# Nanobody design against a Planctomycetota acylphosphatase

Target, an acylphosphatase from Planctomycetota: MNESSEETGRRLRVIYHGRVQGVGFRFTTASLARRYPVVGYVRNVPNGTVELVVEGEAGAVDEFLQAIERTFRGYIHNWDVVELPPGERFERFEIRY

Starting nanobody, numbered sequentially along the chain: QVQLQESGGGLVMTGGSLRLSCAVSGRSILNYTVAWFRQAPGKEREFVSGMRAATGTTYSADSVKDRFTISRDKTKNTVYLQMNSLKPEDTAVYYCAAGPAFLVDKLPSQEEYDYWGQGTQVTVSS

Here is the predicted structure of the unmutated complex.
């Protein structure tokens, strides 16, 4: 039977590498998140990377991630993506410090 | 160190079905867009179907979208191409490729994919 991603929410952690701090990444990411039904957070990591945790329907998460890549093309050099288990519940998307 | 290995090709009659597999080793497929391309003798390699593995979102060429389905098994780190209602024009070597997870507008562009398998032959006879 079908265990497809169509009906399953996605809860992902993405670590962005590159020139991603000091360039308005968190502010712009949070602004983009307002256009999609996603929740979670974005924050700077002391090692110079940016952590994004995002949860939503698979299609919404995909479109949100695509928007980030389009906006920061040339700044993002690499990323690491993992699927997160159930955990912290989010009511909105926010910047964390 | 990422390696892709295709399997499942073969000879099949018009109207038949095949399921191709692309086993990925070295790193989780969640970090990639994984796609199938194909190349018939004397023709350019062309995009068939692709998947953003982290979200499961799929994209397929118009010529195959009603007949081919791309899917994945995260625990086996493997991507599949289910090919139904095969036609002689589907005869080609099929390649699995992996590229950046966020291949937005360039998903069909083969130059955007960093890793390629060696290919598996599909032959559709009348």

All structures and binding changes here were computed, and none was confirmed by measurement.

## Round 1: R52F and F102A

In the binder's CDR2, R52 formed a salt bridge with target D62 and lay against Q66. F102, in CDR3, rested on target L65, E69 and W79. Introduced together, R52F and F102A gave a predicted affinity that was severely compromised.

The variant could not be placed reliably on the target. Losing either the charge pair or the aromatic ring might have been responsible.

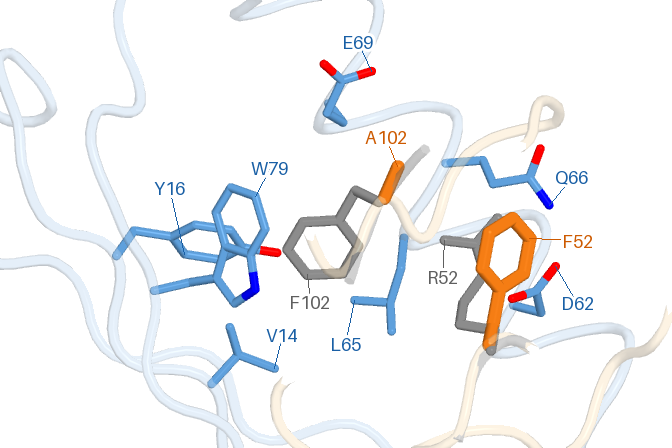
R52F and F102A laid onto the earlier pose near target D62, L65 and W79, with old side chains gray, new ones orange and target residues blue. The close-ups each come from a single predicted structure, whose polar contacts are dashed; the discussion ignores those that don't recur across predictions.

## Round 2: R27F

R27, in CDR1, made a salt bridge with target D80 and a hydrogen bond to the backbone of W79. Our model estimated that R27F diminished binding.

F27 found no lasting contact and the nanobody shifted. Binder R52 gained a salt bridge with target E69 but left Q66, and binder F102 came off target L65. A phenyl ring has no charge or hydrogen-bond donor, so the swap probably released an anchor on the target's strand.

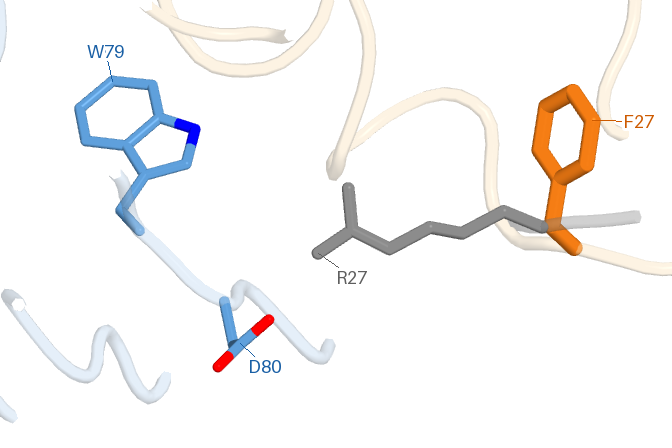
R27F with target W79 and D80.

## Round 3: F102K

This round changed only F102, the CDR3 ring against target L65, E69 and W79. F102K: a far worse binder, by prediction.

No dependable binding mode emerged. Lysine could in principle pair with target E69, but the leucine and tryptophan there apparently needed a hydrophobic partner more.

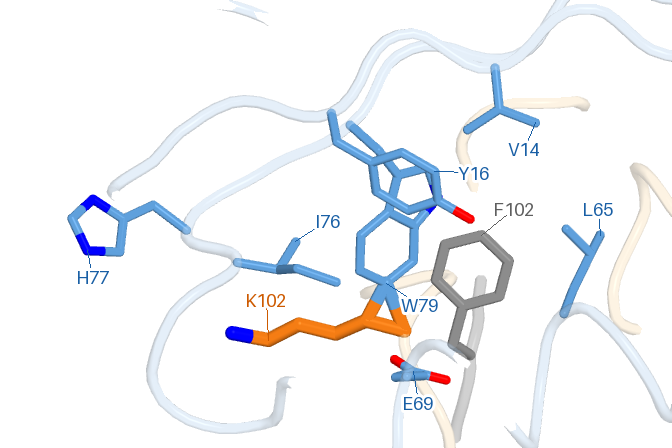
F102K with target L65, E69, W79 and their neighbors.

## Round 4: L30G and F102G

L30, in CDR1, only grazed target V81 and E83, while F102 covered target L65, E69 and W79. The mutant carrying L30G and F102G was classified computationally as strongly affinity-reducing.

Its position on the target was unresolved. Removing the ring was the likelier cause, given round 3, although the added glycines could also have loosened both loops.

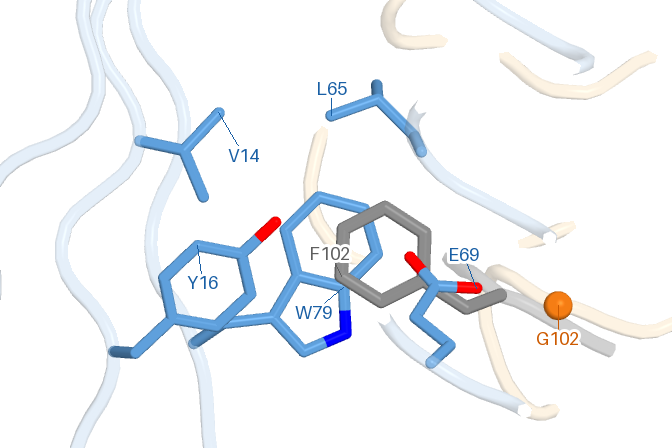
F102G with target L65, E69, W79 and their neighbors.

## Round 5: R52L and A101I

Binder R52 engaged target D62 and Q66, and A101, in CDR3, touched target W79. Introduced into the running best, R52L and A101I produced a predicted loss in binding.

I101 still met target W79, but L52 held no steady contact and the pose moved. Binder T55 lost its backbone hydrogen bond to target R10, which now had the like-charged binder K74 nearby. Binder P100 and F102 left target W79 and L65, respectively. The missing salt bridge was a plausible cause, though isoleucine's bulk may have contributed.

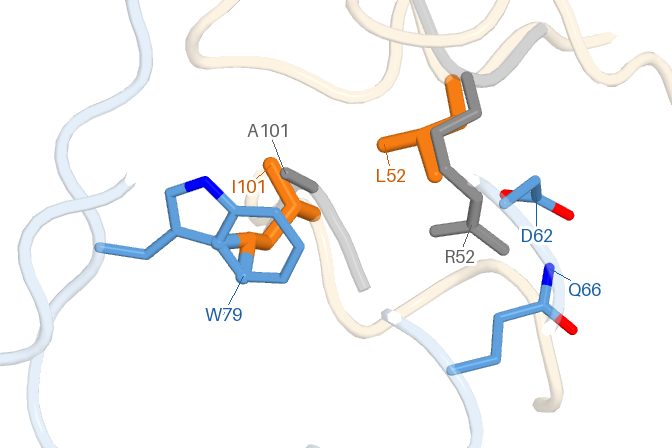
R52L and A101I with target D62, Q66 and W79.

## Round 6: G56T

G56, in CDR2, had no consistent contact with the target. With G56T in the binder, predicted affinity was badly compromised.

The model settled on no trustworthy complex, and lost contacts could not explain why. Glycine permits backbone angles that a β-branched threonine resists, so the swap may have distorted the loop carrying binder R52 and T55.

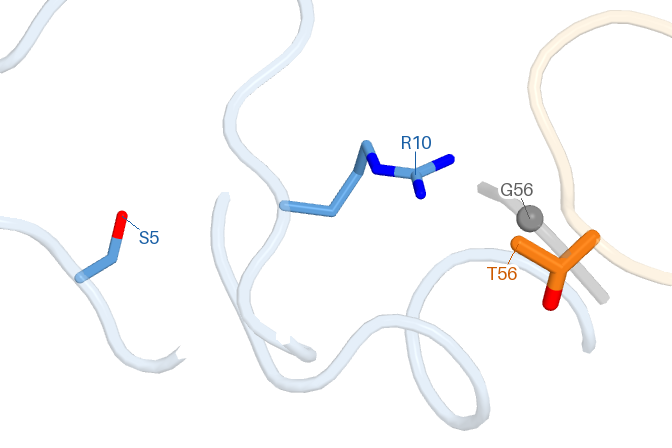
G56T with target S5 and R10.

## Round 7: R27M and T57E

Binder R27 held target D80 and the W79 backbone, and T57, in CDR2, sat against target D62. Our model estimated that R27M with T57E greatly diminished binding.

The docking was too uncertain to read contacts from. Methionine could not replace the salt bridge, and glutamate would have brought a negative charge beside target D62. Either could have hurt.

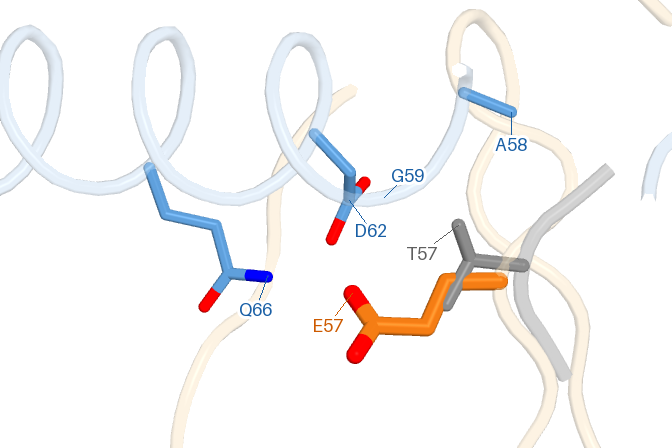
T57E laid onto the earlier pose, with target A58, G59, D62 and Q66.

## Round 8: R52Q

Binder R52, which paired with target D62 and touched Q66, was swapped alone. R52Q made a much worse binder in the prediction.

No credible pose was found. Glutamine is polar, but shorter than arginine and neutral. Together with the phenylalanine and leucine variants, this suggested that the acidic face of the target's helix called for a long, positive side chain here.

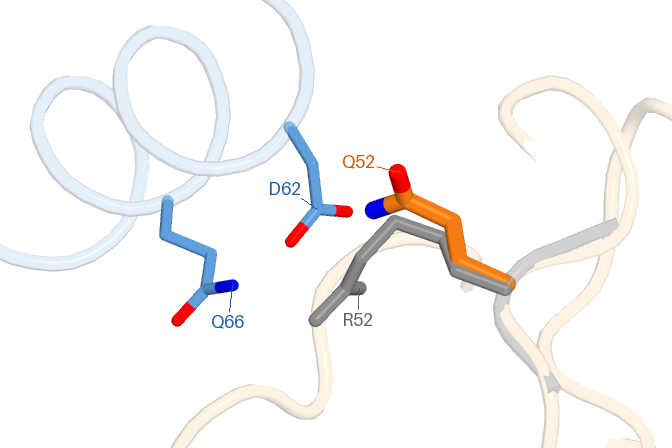
R52Q laid onto the earlier pose, with target D62 and Q66.

## Round 9: N31Y and F102W

N31, in CDR1, hydrogen-bonded to the backbone of target V81, and binder F102 lay on target L65, E69 and W79. The N31Y and F102W mutant was classed, by prediction, as sharply affinity-reducing.

Its placement was unreliable. Tyrosine removed a compact amide, and tryptophan may have been too large for the phenylalanine's site, but the two effects could not be separated.

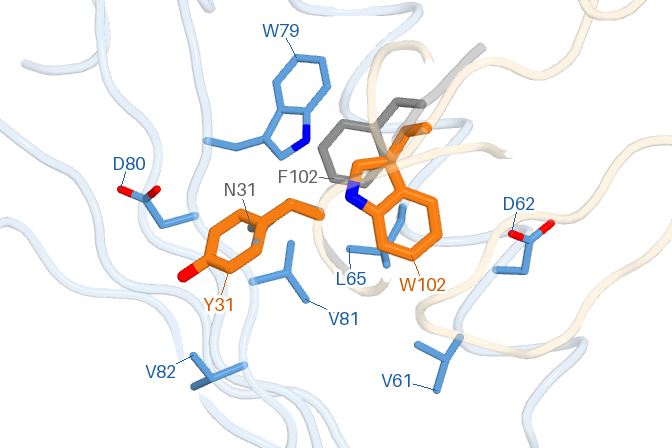
F102W and N31Y laid onto the earlier pose, with target L65, W79, V81 and their neighbors.

## Round 10: R27I and T55I

Binder R27 bonded to target W79 and D80. T55, in CDR2, touched and hydrogen-bonded to target D62, while its backbone bonded to target R10. In the running best, R27I and T55I produced a large computed loss in binding.

No well-defined complex resulted. Both swaps put hydrocarbon where a polar group had met a target aspartate, which probably left those carboxylates poorly partnered.

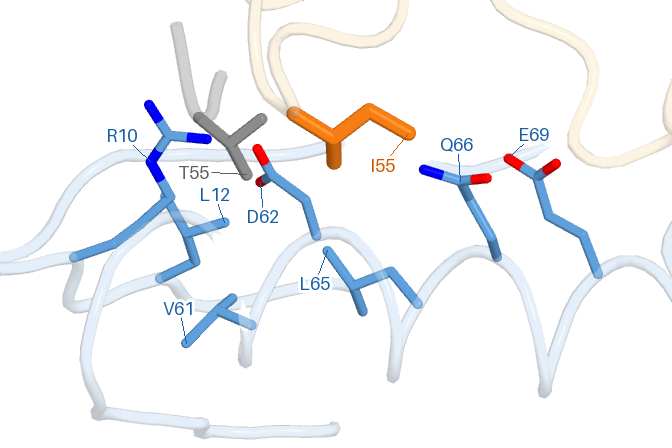
T55I with target R10, D62 and their neighbors.

## Round 11: A101S

Binder A101 rested its methyl group on target W79. Introduced into the binder, A101S gave a predicted affinity that was improved, and this design became the running best.

S101 kept the contact with W79. Binder R27 added a hydrogen bond to target N78, and binder R52 gained target L65 and a salt bridge with E69 while leaving Q66. Binder F102 lost target L65. Serine adds a hydroxyl with little bulk, and it may have let the nanobody settle into better polar pairings.

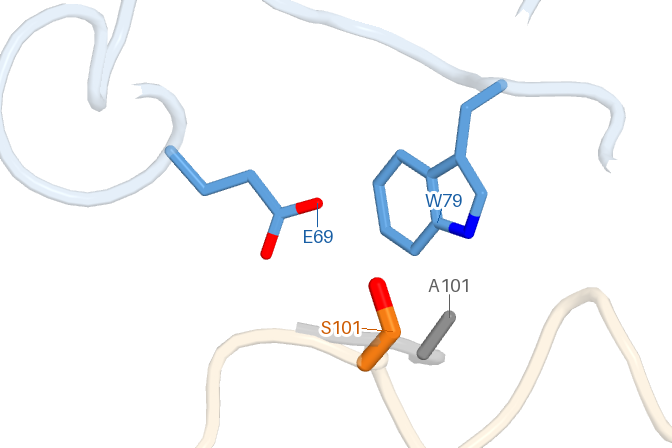
A101S with target E69 and W79.

## Round 12: T57V

In the running best, binder T57 touched target D62 and hydrogen-bonded to it. Our model estimated that T57V boosted binding, and the swap was carried forward alongside A101S.

V57 lay against target A58 and D62. Binder R52 pressed onto target D62, while binder T55 and V104 lost target V61 and Q66, respectively. Valine keeps threonine's shape but trades the hydroxyl for a methyl, which likely suited A58. The hydrogen bond seemed dispensable, perhaps because D62 had other partners.

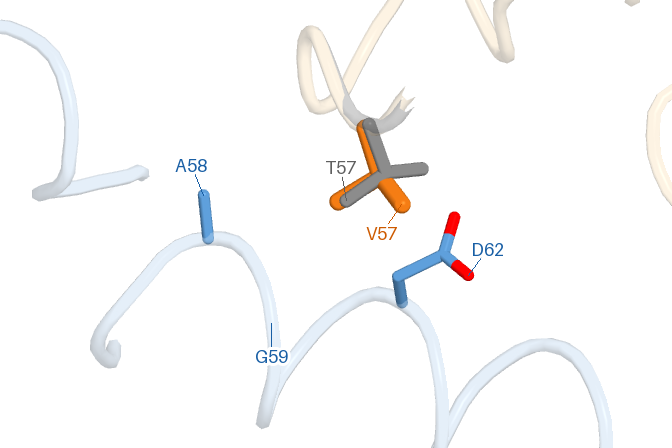
T57V with target A58, G59 and D62.

## Round 13: L107G

L107, in CDR3, made no persistent contact with the target. L107G: essentially no change in predicted binding.

G107 was also out of contact, so the leucine apparently contributed little to the interface. The swap was not kept.

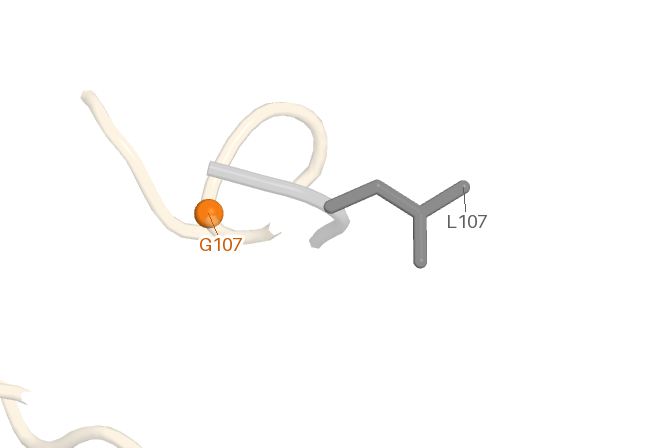
L107G, with no target residue close enough to draw.

## Round 14: V34M and G99S

Neither V34, in CDR1, nor G99, in CDR3, touched the target consistently. The mutant with V34M and G99S was classified by the model as affinity-enhancing, and both swaps joined the running best.

The new side chains did not engage the target either. Elsewhere, binder T55, F102 and L103 gained target V61, L65 and Q66, respectively. Binder R52 gave up target L65 and its salt bridge with E69, and binder P100 left target W79. The effect was presumably indirect, through the support or shape of the loops, and neither swap could be credited alone.

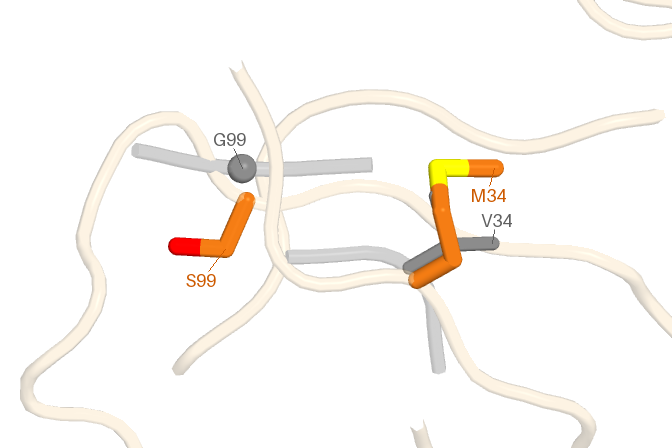
V34M and G99S, with no target residue close enough to draw.

## Round 15: G56Q and L103Y

Binder G56 now just brushed target R10, and L103, in CDR3, lay along target Q66, E69 and R70. Introduced into the running best, G56Q and L103Y produced a modelled loss in binding.

Q56 leaned on target R10, and Y103 kept E69 and R70 but exchanged Q66 for R73. Binder R72 moved from the like-charged target R10 into a salt bridge with E83. These mostly favorable-looking contacts did not explain the result. Strain from replacing the glycine, as suspected in round 6, was one possibility.

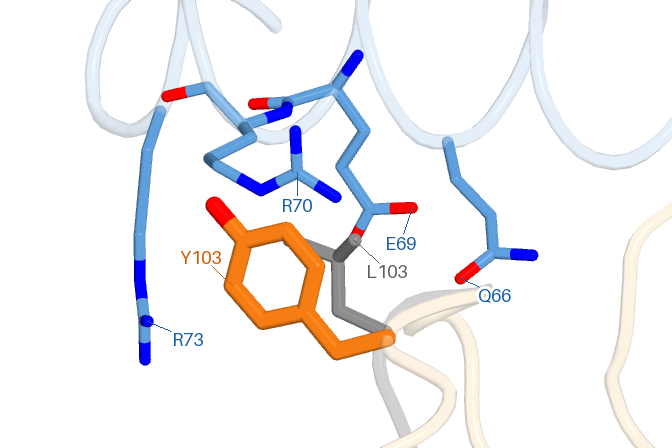
L103Y with target Q66, E69, R70 and R73.

## Round 16: T55Y

Binder T55 sat against target V61 and D62, hydrogen-bonding to D62 and, through its backbone, to R10. With T55Y introduced, the predicted affinity was heavily compromised.

Y55 still bonded to target D62 and reached L12 and L65, but the R10 bond disappeared and the nanobody shifted. Despite some new contacts elsewhere, binder R27 lost its bond to the target W79 backbone, and binder L30 left target V81 and V82. The ring probably needed more room than the site offered, levering CDR1 away from the strand.

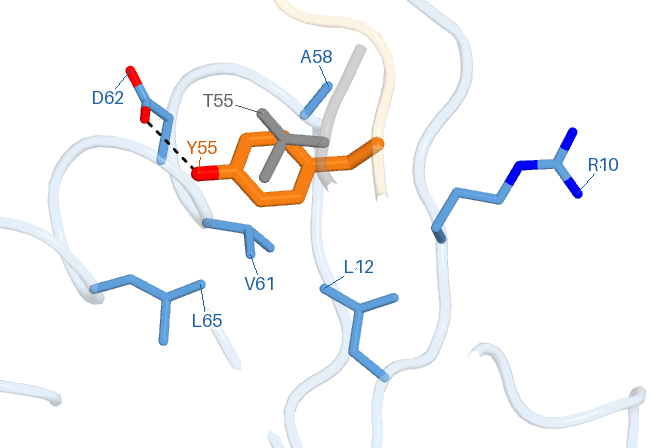
T55Y with target R10, L12, D62, L65 and their neighbors.

## Round 17: N31H and G56W

Binder N31 hydrogen-bonded to the backbone of target V81 and, through its own backbone, to W79. Binder G56 was marginally in touch with target R10. Our model estimated that N31H with G56W greatly diminished binding.

H31 kept the V81 bond and lay against target D80 and V81, but lost the bond to W79. W56 spread over target R10 and E83. The added contact did not help, perhaps because the strand pairing weakened or CDR2 again needed its glycine.

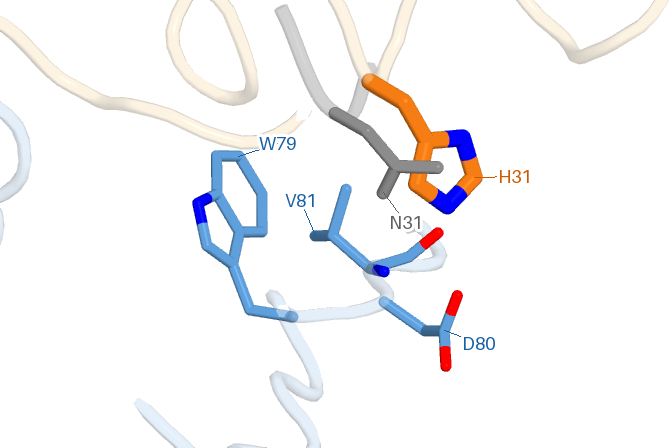
N31H with target W79, D80 and V81.

## The best design and what the target wants

The best design carried V34M, T57V, G99S and A101S. It had a confidently modelled interface and was predicted to bind far better than the start.

Its sequence: QVQLQESGGGLVMTGGSLRLSCAVSGRSILNYTMAWFRQAPGKEREFVSGMRAATGVTYSADSVKDRFTISRDKTKNTVYLQMNSLKPEDTAVYYCAASPSFLVDKLPSQEEYDYWGQGTQVTVSS

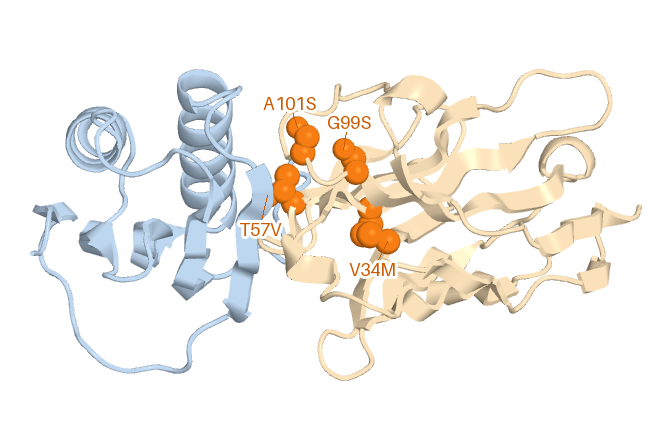
The whole final complex, with the target pale blue, the binder pale orange and side chains that differ from the start as orange spheres.

The predictions favored a positive charge opposite each of the target's contacted aspartates. Binder R27 paired with target D80 and bonded to N78 and the W79 backbone, while binder R52 paired with target D62. Every design with a neutral replacement at either position fared worse. Binder F102, against target L65 and W79, was the main hydrophobic anchor, and lysine there was strongly disfavored. Smaller and larger residues also did poorly, though only in paired swaps.

Around these anchors, the predictions favored compact side chains: threonine at binder position 55 for target D62 and R10, valine at 57 beside target D62, and serine at 101, which hydrogen-bonded to target E69 in the best design. Glycine was preferred at 56. With less direct evidence, the predictions supported keeping binder N31 against the target's strand and binder L103 on its helix, and including M34 and S99 as a pair behind the interface.

The changes to avoid, by these predictions, were removing the anchoring charges or ring, adding bulk at binder positions 55 and 56, and probably placing an acid near target D62. Extra contacts alone were a poor guide to predicted affinity.